The chemical problem at this site was to cover a long, largely hydrophobic surface, interrupted by polar side chains and exposed backbone, with a minibinder of only two helices. The target was a transposase helix-turn-helix domain-containing protein from Acanthoscelides obtectus, possibly just one domain of it. All structures and outcomes here were computed, not measured.

Target: MINICRKSFGEFYHLYRDARKYPEKFYEYLRMSKESFDLLLSHLDPYLCGIGTNFRERISAEQRLVITLRFLATGESYRSLALHFRLGVATVSNIVNHTCMVIWDTMKSDYLPKPTQATLG

Starting binder: MTEELKAFEKIGEELLAQVKSLLKAAKESGDPLSDEDERRVRRFEGNLEEYLREIRRELRRLQ

A model of the two together, with the target as the first chain:
Amino acid sequence: MINICRKSFGEFYHLYRDARKYPEKFYEYLRMSKESFDLLLSHLDPYLCGIGTNFRERISAEQRLVITLRFLATGESYRSLALHFRLGVATVSNIVNHTCMVIWDTMKSDYLPKPTQATLG
Amino acid sequence: MTEELKAFEKIGEELLAQVKSLLKAAKESGDPLSDEDERRVRRFEGNLEEYLREIRRELRRLQ
Repeated sequence: MINICRKSFGEFYHLYRDARKYPEKFYEYLRMSKESFDLLLSHLDPYLCGIGTNFRERISAEQRLVITLRFLATGESYRSLALHFRLGVATVSNIVNHTCMVIWDTMKSDYLPKPTQATLG
Repeated sequence: MTEELKAFEKIGEELLAQVKSLLKAAKESGDPLSDEDERRVRRFEGNLEEYLREIRRELRRLQ
């Protein structure tokens, strides 16, 4: 099975893990501080791991967030990200779009009161 | 609660800066986003802008 071997050589297992060791390199890599990343990840984790994409896909919430932030920070195409992370192009596209949706839902749900202005009855 | 709201304000600011830089780079690089991806990224941008307005309003209310 080539897939597992390719994941171990992918950008997540090399560049991200190395960048994580040094806060300034972490920021340079993701354009987000390590502290912000870890806090955001802690709130996304229940939603990214528990939504039909569990261990069978073998793509953790952490890797999903890294891929998404690399897309936002660099503007790399999905094809380029797929090559660097050793994933399929459709997989990368789905991860980026789903993770952005979960980020919005989580940030809005968890930290903003939901004042409904007077509802039109 | 206020400290966590401030941390999420920073996260929103970092994400919004990334999105704005992405849209600028894609336009200037000659490697534009697809129409679908641009639509999704612009929607995310708008959501982040709304989020930041709301979280800043809440921070003022709690201060």

Each candidate was built on the best design so far, the reference. Replacements were always in the binder, and the residues they touched belong to the target.

The first candidate was L5Y+E14Y+S21T. In the first helix, L5 lay against target Y111, E14 touched M32 and hydrogen-bonded to S36 and the S33 backbone, and S21 had no consistent partner. Relative to the start, this was predicted to be a better binder, and it became the reference. Y5 kept Y111, T21 grazed A73, and Y14 rested against Y27, M32 and S36. Added aromatic surface may have outweighed the lost hydrogen bonds, though no replacement was tested alone.

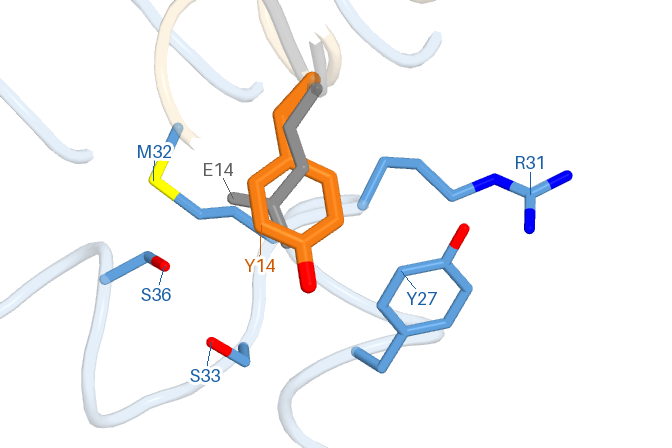
E14Y beside target Y27, M32, S33 and S36, with the old side chain gray, the new one orange and target residues blue. In every panel, a dashed line is a polar contact in that particular model; only those that persist from model to model count as bonds in the text.

In E4M+Y51F+I55R, binder E4 had skimmed target Y111, while in the second helix Y51 had covered W104, M107 and Y111, and I55 had touched Y111. The predicted verdict was much worse binding. M4 met Y111, F51 exchanged W104 for L112, and R55 touched L112 and bonded to the Y111 backbone. Binder I11 and L15 each lost a hydrophobic partner, suggesting looser packing.

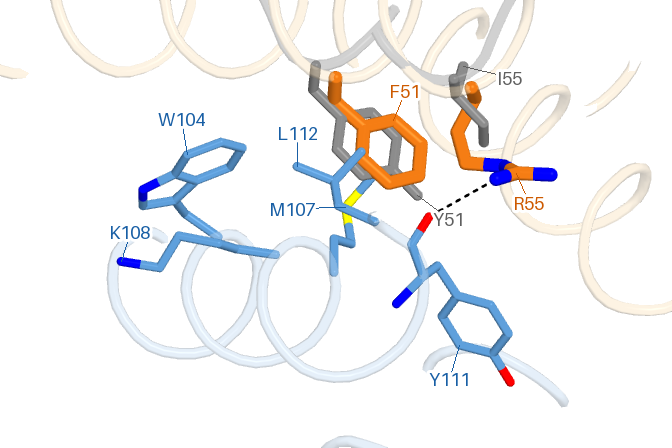
Y51F and I55R near target W104, M107, Y111 and L112.

E4I+E9F+L22M changed the peripheral E4, the noncontacting E9, and L22, which sat against target F71, L72 and G75. Predicted binding went sharply downward. The binder took a different pose, with I4 at S36 and neither F9 nor M22 engaged. Perhaps the new hydrophobic groups favored another arrangement.

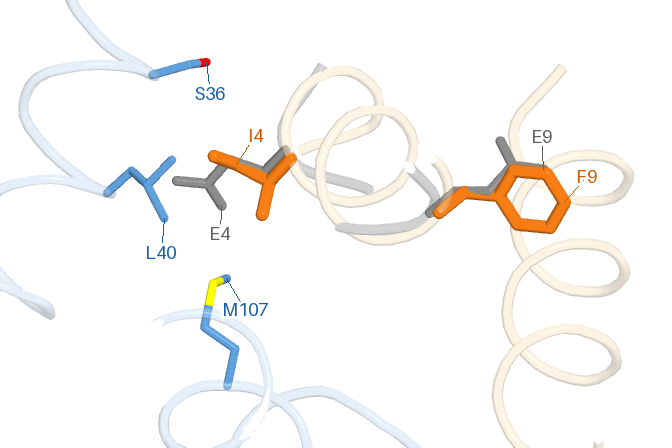
E4I and E9F near target S36, L40 and M107, with the old binder laid onto the new pose.

Next came Q18S+D37E+N47E. Binder Q18 had bonded to the backbone of target L30 and R31 and touched R31, L72 and A73; D37 had met Y78, and N47 had met W104. The result was a far poorer predicted binder. S18 retained only L72, while both glutamates kept their predecessors' partners. Lost hydrogen bonds or carboxylates beside aromatic rings could have contributed.

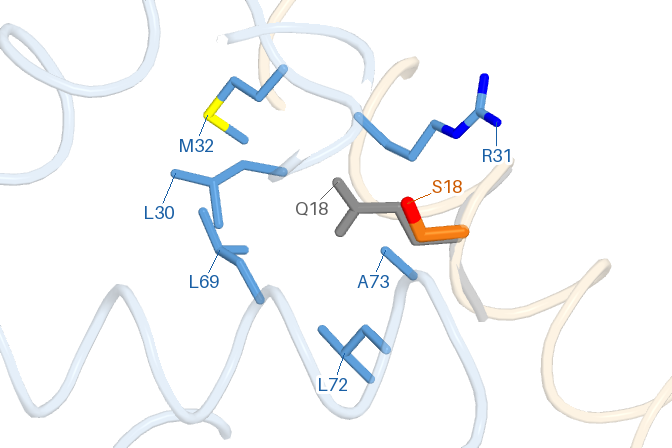
Q18S near target L30, R31, L72 and A73.

Y5W+F8L+N47S replaced Y5 at target Y111, F8 against L39, H43, M107 and Y111, and N47 at W104. Modelled binding worsened greatly. The binder could not be placed reliably, so no contacts were available to explain why.

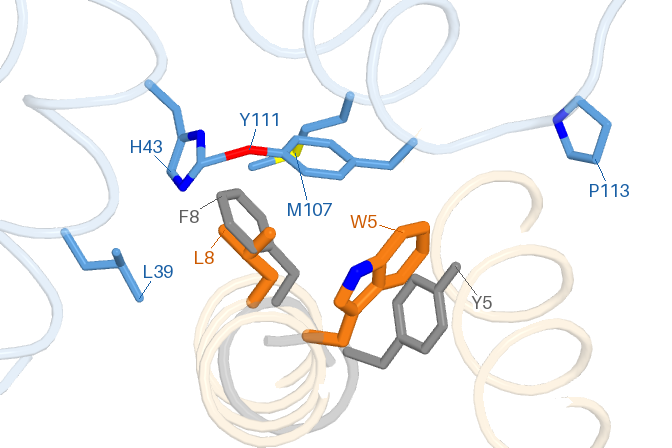
F8L and Y5W near target L39, H43, M107 and Y111.

Y5E+D37P+E54Q altered the residues facing target Y111, Y78 and L112, respectively. The predicted direction was steeply downward. All three contacts survived and so explained little, although glutamate offers less nonpolar surface than tyrosine and proline can disturb a helix.

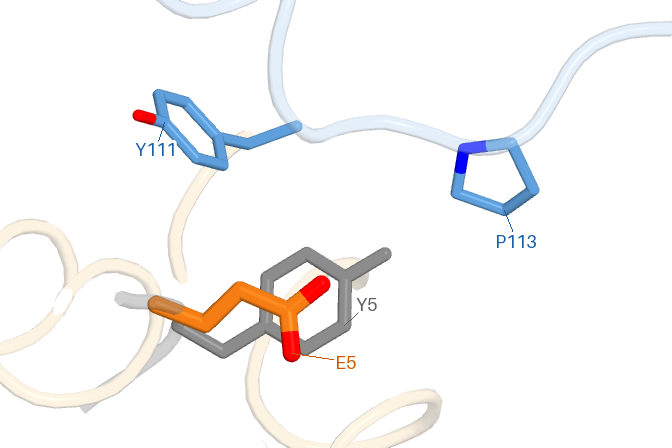
Y5E beside target Y111 and P113.

In A25S+Y51D, A25 had only brushed target T74, whereas Y51 spanned W104, M107 and Y111. This made a much poorer binder in the prediction. No dependable pose emerged; a short, charged side chain in that hydrophobic patch was the likelier cause.

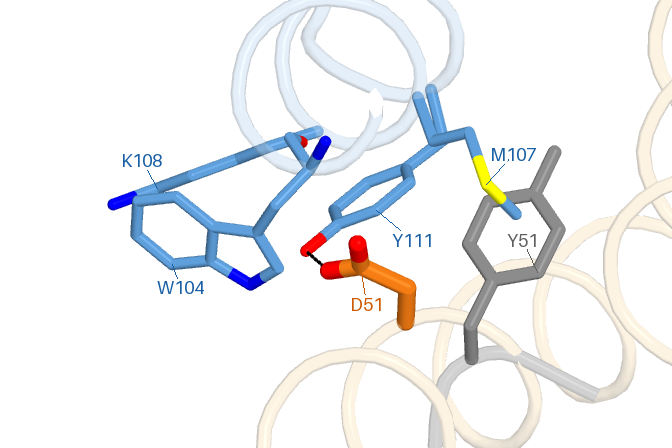
Y51D near target W104, M107 and Y111.

K6Q+L22Y changed K6, which had no regular partner, and L22 at target F71, L72 and G75. The computed verdict was far weaker binding. Q6 remained unengaged, and Y22 kept F71 and G75 but lost L72. Despite new contacts from binder V19 and E50, the ring may have been too bulky here.

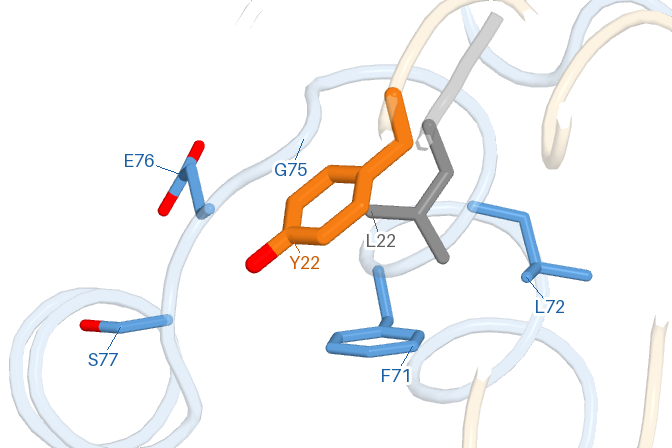
L22Y beside target F71, L72 and G75.

F8A+Y14E+Y51F replaced three aromatics: F8 at target L39, H43, M107 and Y111, Y14 at Y27, M32 and S36, and Y51 at W104, M107 and Y111. Predicted binding moved essentially neither way, and the reference stayed. A8 touched only Y111, E14 recovered its original hydrogen bonds, and F51 met M107, Y111 and L112. The large ring at position 8 seemed dispensable, though gains and losses may have cancelled.

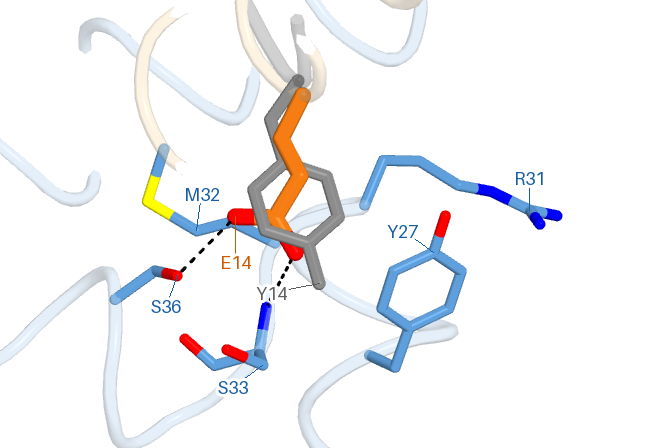
Y14E near target Y27, M32, S33 and S36.

L22A+E54R changed L22, still against target F71, L72 and G75, and E54 at L112. This gave a better predicted binder and a new reference. A22 kept F71 and L72, and R54 kept L112. Binder V19 reached L72, F8 reached L40, and D31 in the loop formed a salt bridge with target R79. The smaller side chain may have let the binder settle closer, but arginine could share the credit.

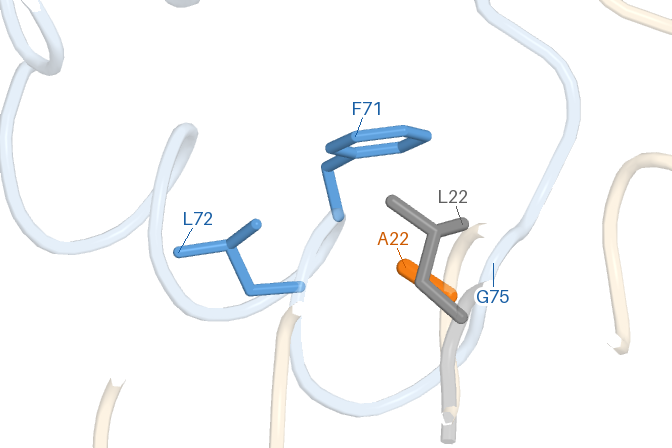
L22A beside target F71, L72 and G75.

Q18M+F44W+N47H replaced Q18, bonded to the target backbone at L30 and R31, F44 against C100 and I103, and N47 at W104. Modelled binding worsened. M18 touched R31, L72 and A73 without hydrogen bonds, H47 kept W104, and W44 left I103 to lie against V96, N97 and C100. The D31 salt bridge disappeared, possibly because the larger ring displaced the binder.

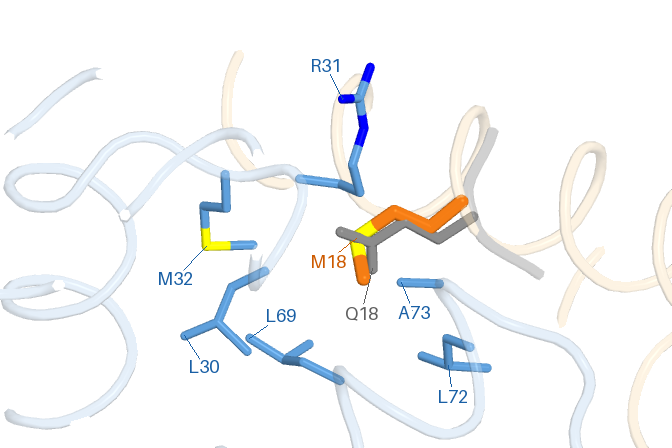
Q18M near target L30, R31, L72 and A73.

In A7M+Y14W+A26H, the alanines had grazed target L39 and G75, and Y14 had met Y27, M32 and S36. Predicted binding fell steeply. M7 engaged L39, H26 touched F71 and bonded to the G75 and E76 backbone, and W14 shifted toward R31, keeping M32. Binder I11, L15 and Q18 all lost interactions, so the added bulk probably disturbed the existing fit.

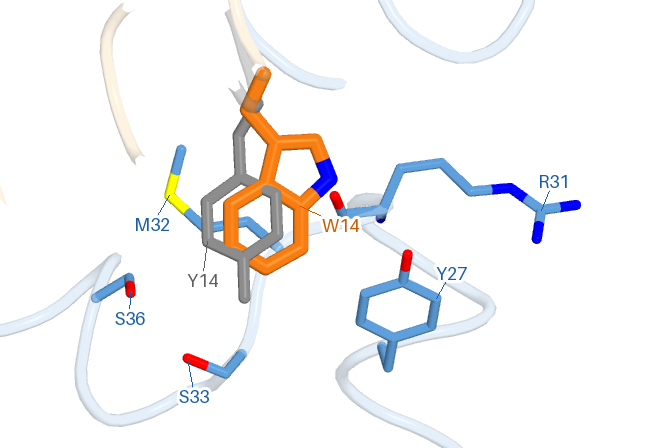
Y14W near target Y27, R31, M32 and S36.

F8A+Q18S+Y51F changed F8 at target L39, L40, H43, M107 and Y111, Q18 at L30, R31 and L72, and Y51 at W104, M107 and L112. The model made this a better binder, and it became the reference. A8 kept only Y111 and S18 only L72, but F51 covered W104, M107, Y111 and L112, and binder Y14 gained S33. Trimming may have improved the seating. Each replacement had appeared in a candidate that failed to advance, so context evidently mattered.

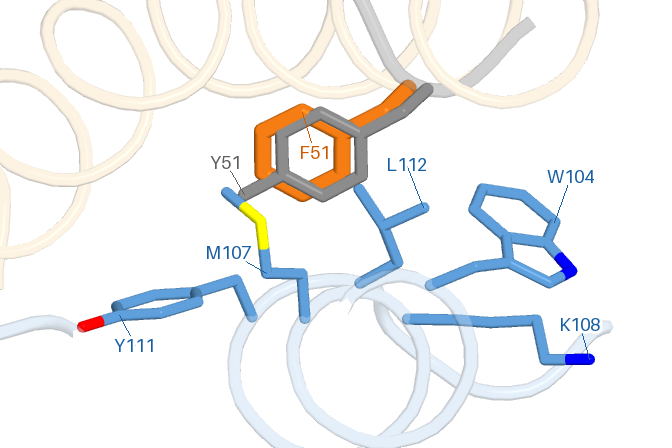
Y51F beside target W104, M107, Y111 and L112.

Y5W+V41F+F44Y enlarged the residues at target Y111, at F71, and at C100 and I103, respectively. The predicted verdict was much worse binding. W5 added P113 and a bond to the Y111 backbone, F41 added V96, and Y44 bonded to the N97 backbone but lost I103. Binder Y14 lost Y27, S33 and S36, suggesting that local gains cost fit elsewhere.

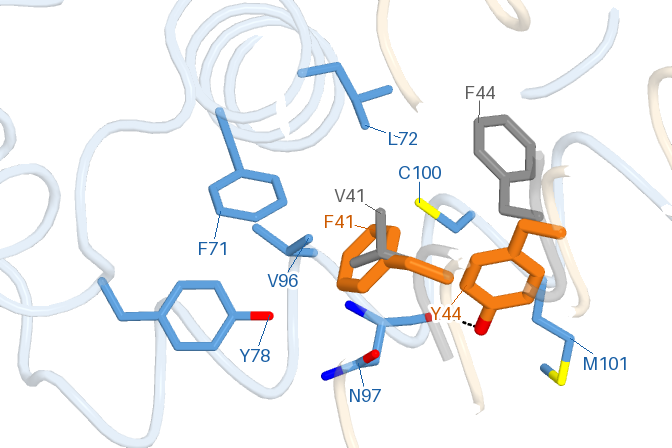
F44Y and V41F near target F71, V96, N97 and C100.

I11V+V19F+F51E replaced I11 against target S36, L39, L40 and M107, V19 at L72, and F51 in the patch around W104. Computed binding dropped sharply. F19 added C100, but V11 kept only M107 and E51 only W104. Two broad hydrophobic contacts had shrunk, a plausible cause.

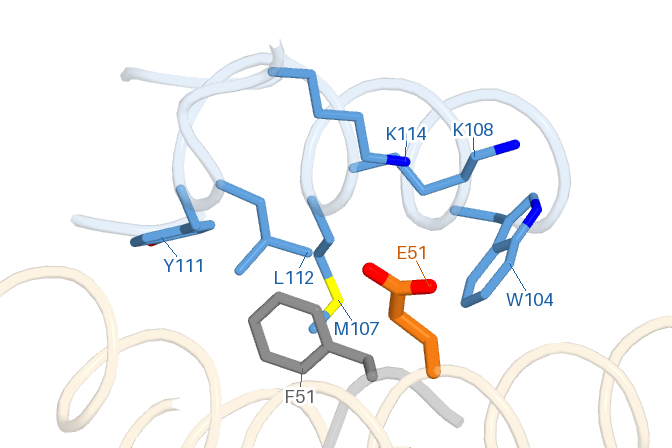
F51E near target W104, M107, Y111 and L112.

In S18D+L33Q, S18 had touched target L72, and L33 in the binder's loop had rested on F71 and Y78. This made a far poorer predicted binder. D18 only brushed Y27 and R31, and Q33 found no lasting partner. More polar groups presumably suited these nonpolar neighbors badly.

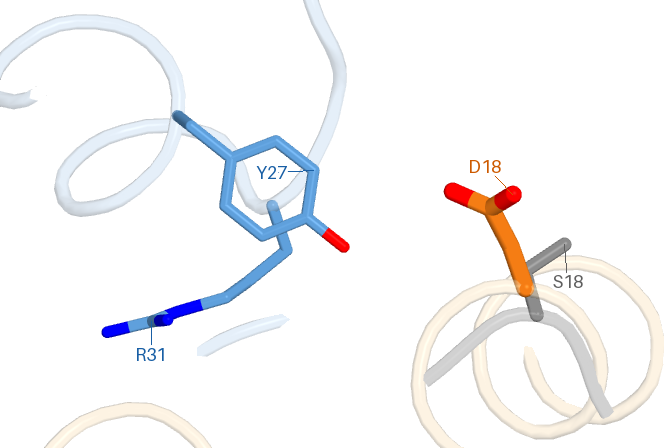
S18D near target Y27 and R31, with the old binder laid onto the new pose.

D37P+E50D+E58S changed D37, which touched target Y78 and hydrogen-bonded to S93 and N97, along with E50 at W104 and E58 at P113. Modelled binding worsened. The new residues merely grazed Y78, W104 and P113. Proline could not supply the hydrogen bonds, and the shorter side chains probably lacked reach.

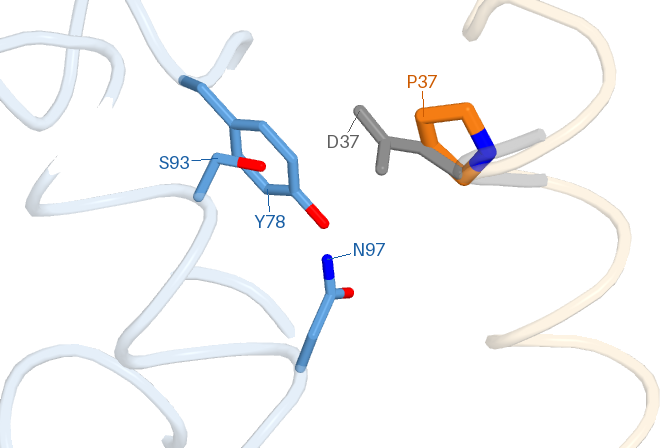
D37P near target Y78, S93 and N97.

F44L+F51Q removed the rings facing target C100 and I103 and the patch around W104. The predicted direction was strongly downward. No trustworthy pose remained, consistent with one or both rings anchoring the second helix.

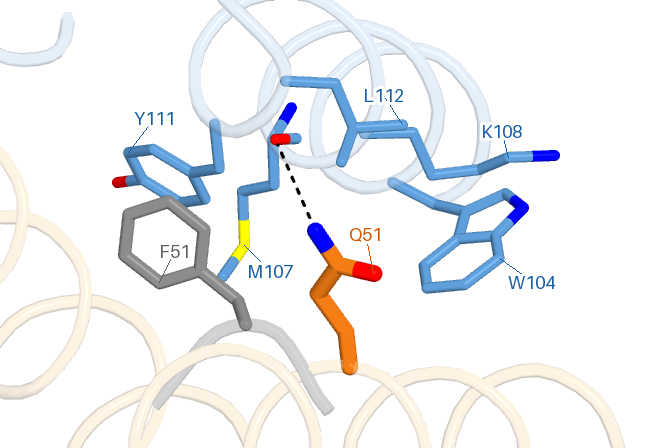
F51Q near target W104, M107, Y111 and L112.

S18V+E58D replaced S18 at target L72 and E58 at P113. The binder was predicted to be far poorer. V18 added A73, while D58 only skimmed L112 and P113. Binder I11 lost S36 and Y14 shifted from Y27 and S33 toward R31, so the branched valine may have nudged the first helix.

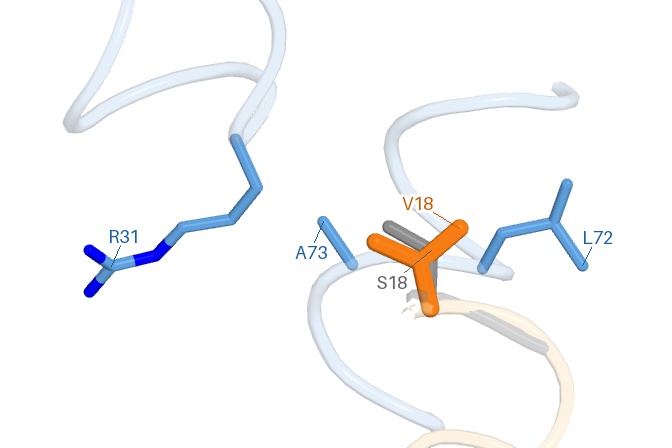
S18V beside target R31, L72 and A73.

The best design overall was thus the reference carrying L5Y+F8A+E14Y+Q18S+S21T+L22A+Y51F+E54R. It was predicted to bind far better than the start, with a confidently modelled interface.

Final binder: MTEEYKAAEKIGEYLLASVKTALKAAKESGDPLSDEDERRVRRFEGNLEEFLRRIRRELRRLQ

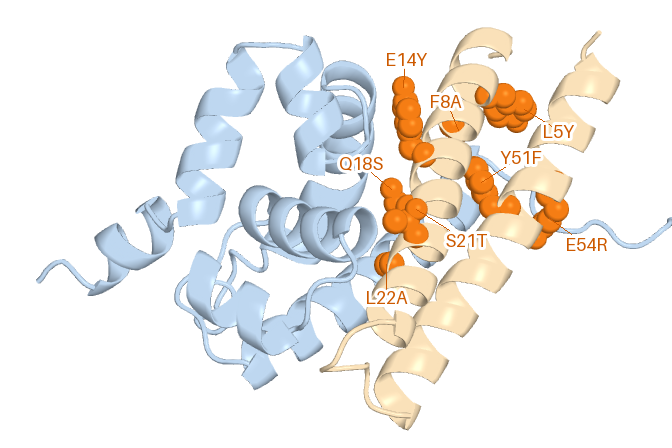
The whole final complex, with the target pale blue, the binder pale orange and side chains that differ from the start as orange spheres.

Since replacements always came in groups, preferences at single positions remained inferences. The predictions favored a hydrophobic core: phenylalanine at binder 51 against target W104, M107, Y111 and L112, phenylalanine at 44 against C100 and I103, isoleucine at 11 against L39, L40 and M107, and leucine at 33 against F71 and Y78. Tyrosine suited binder 5 and 14, although glutamate at 14 was tolerated in one combination. Small residues suited 8, 18 and 22, and aspartate at 37 supplied hydrogen bonds to target S93 and N97. The predictions disfavored polar or charged replacements at binder 33 and 51, proline at 37, aspartate or valine at 18, tryptophan at 5, 14 or 44, and extra bulk at 22. More contacts from one side chain were often no help when the rest of the binder lost its fit.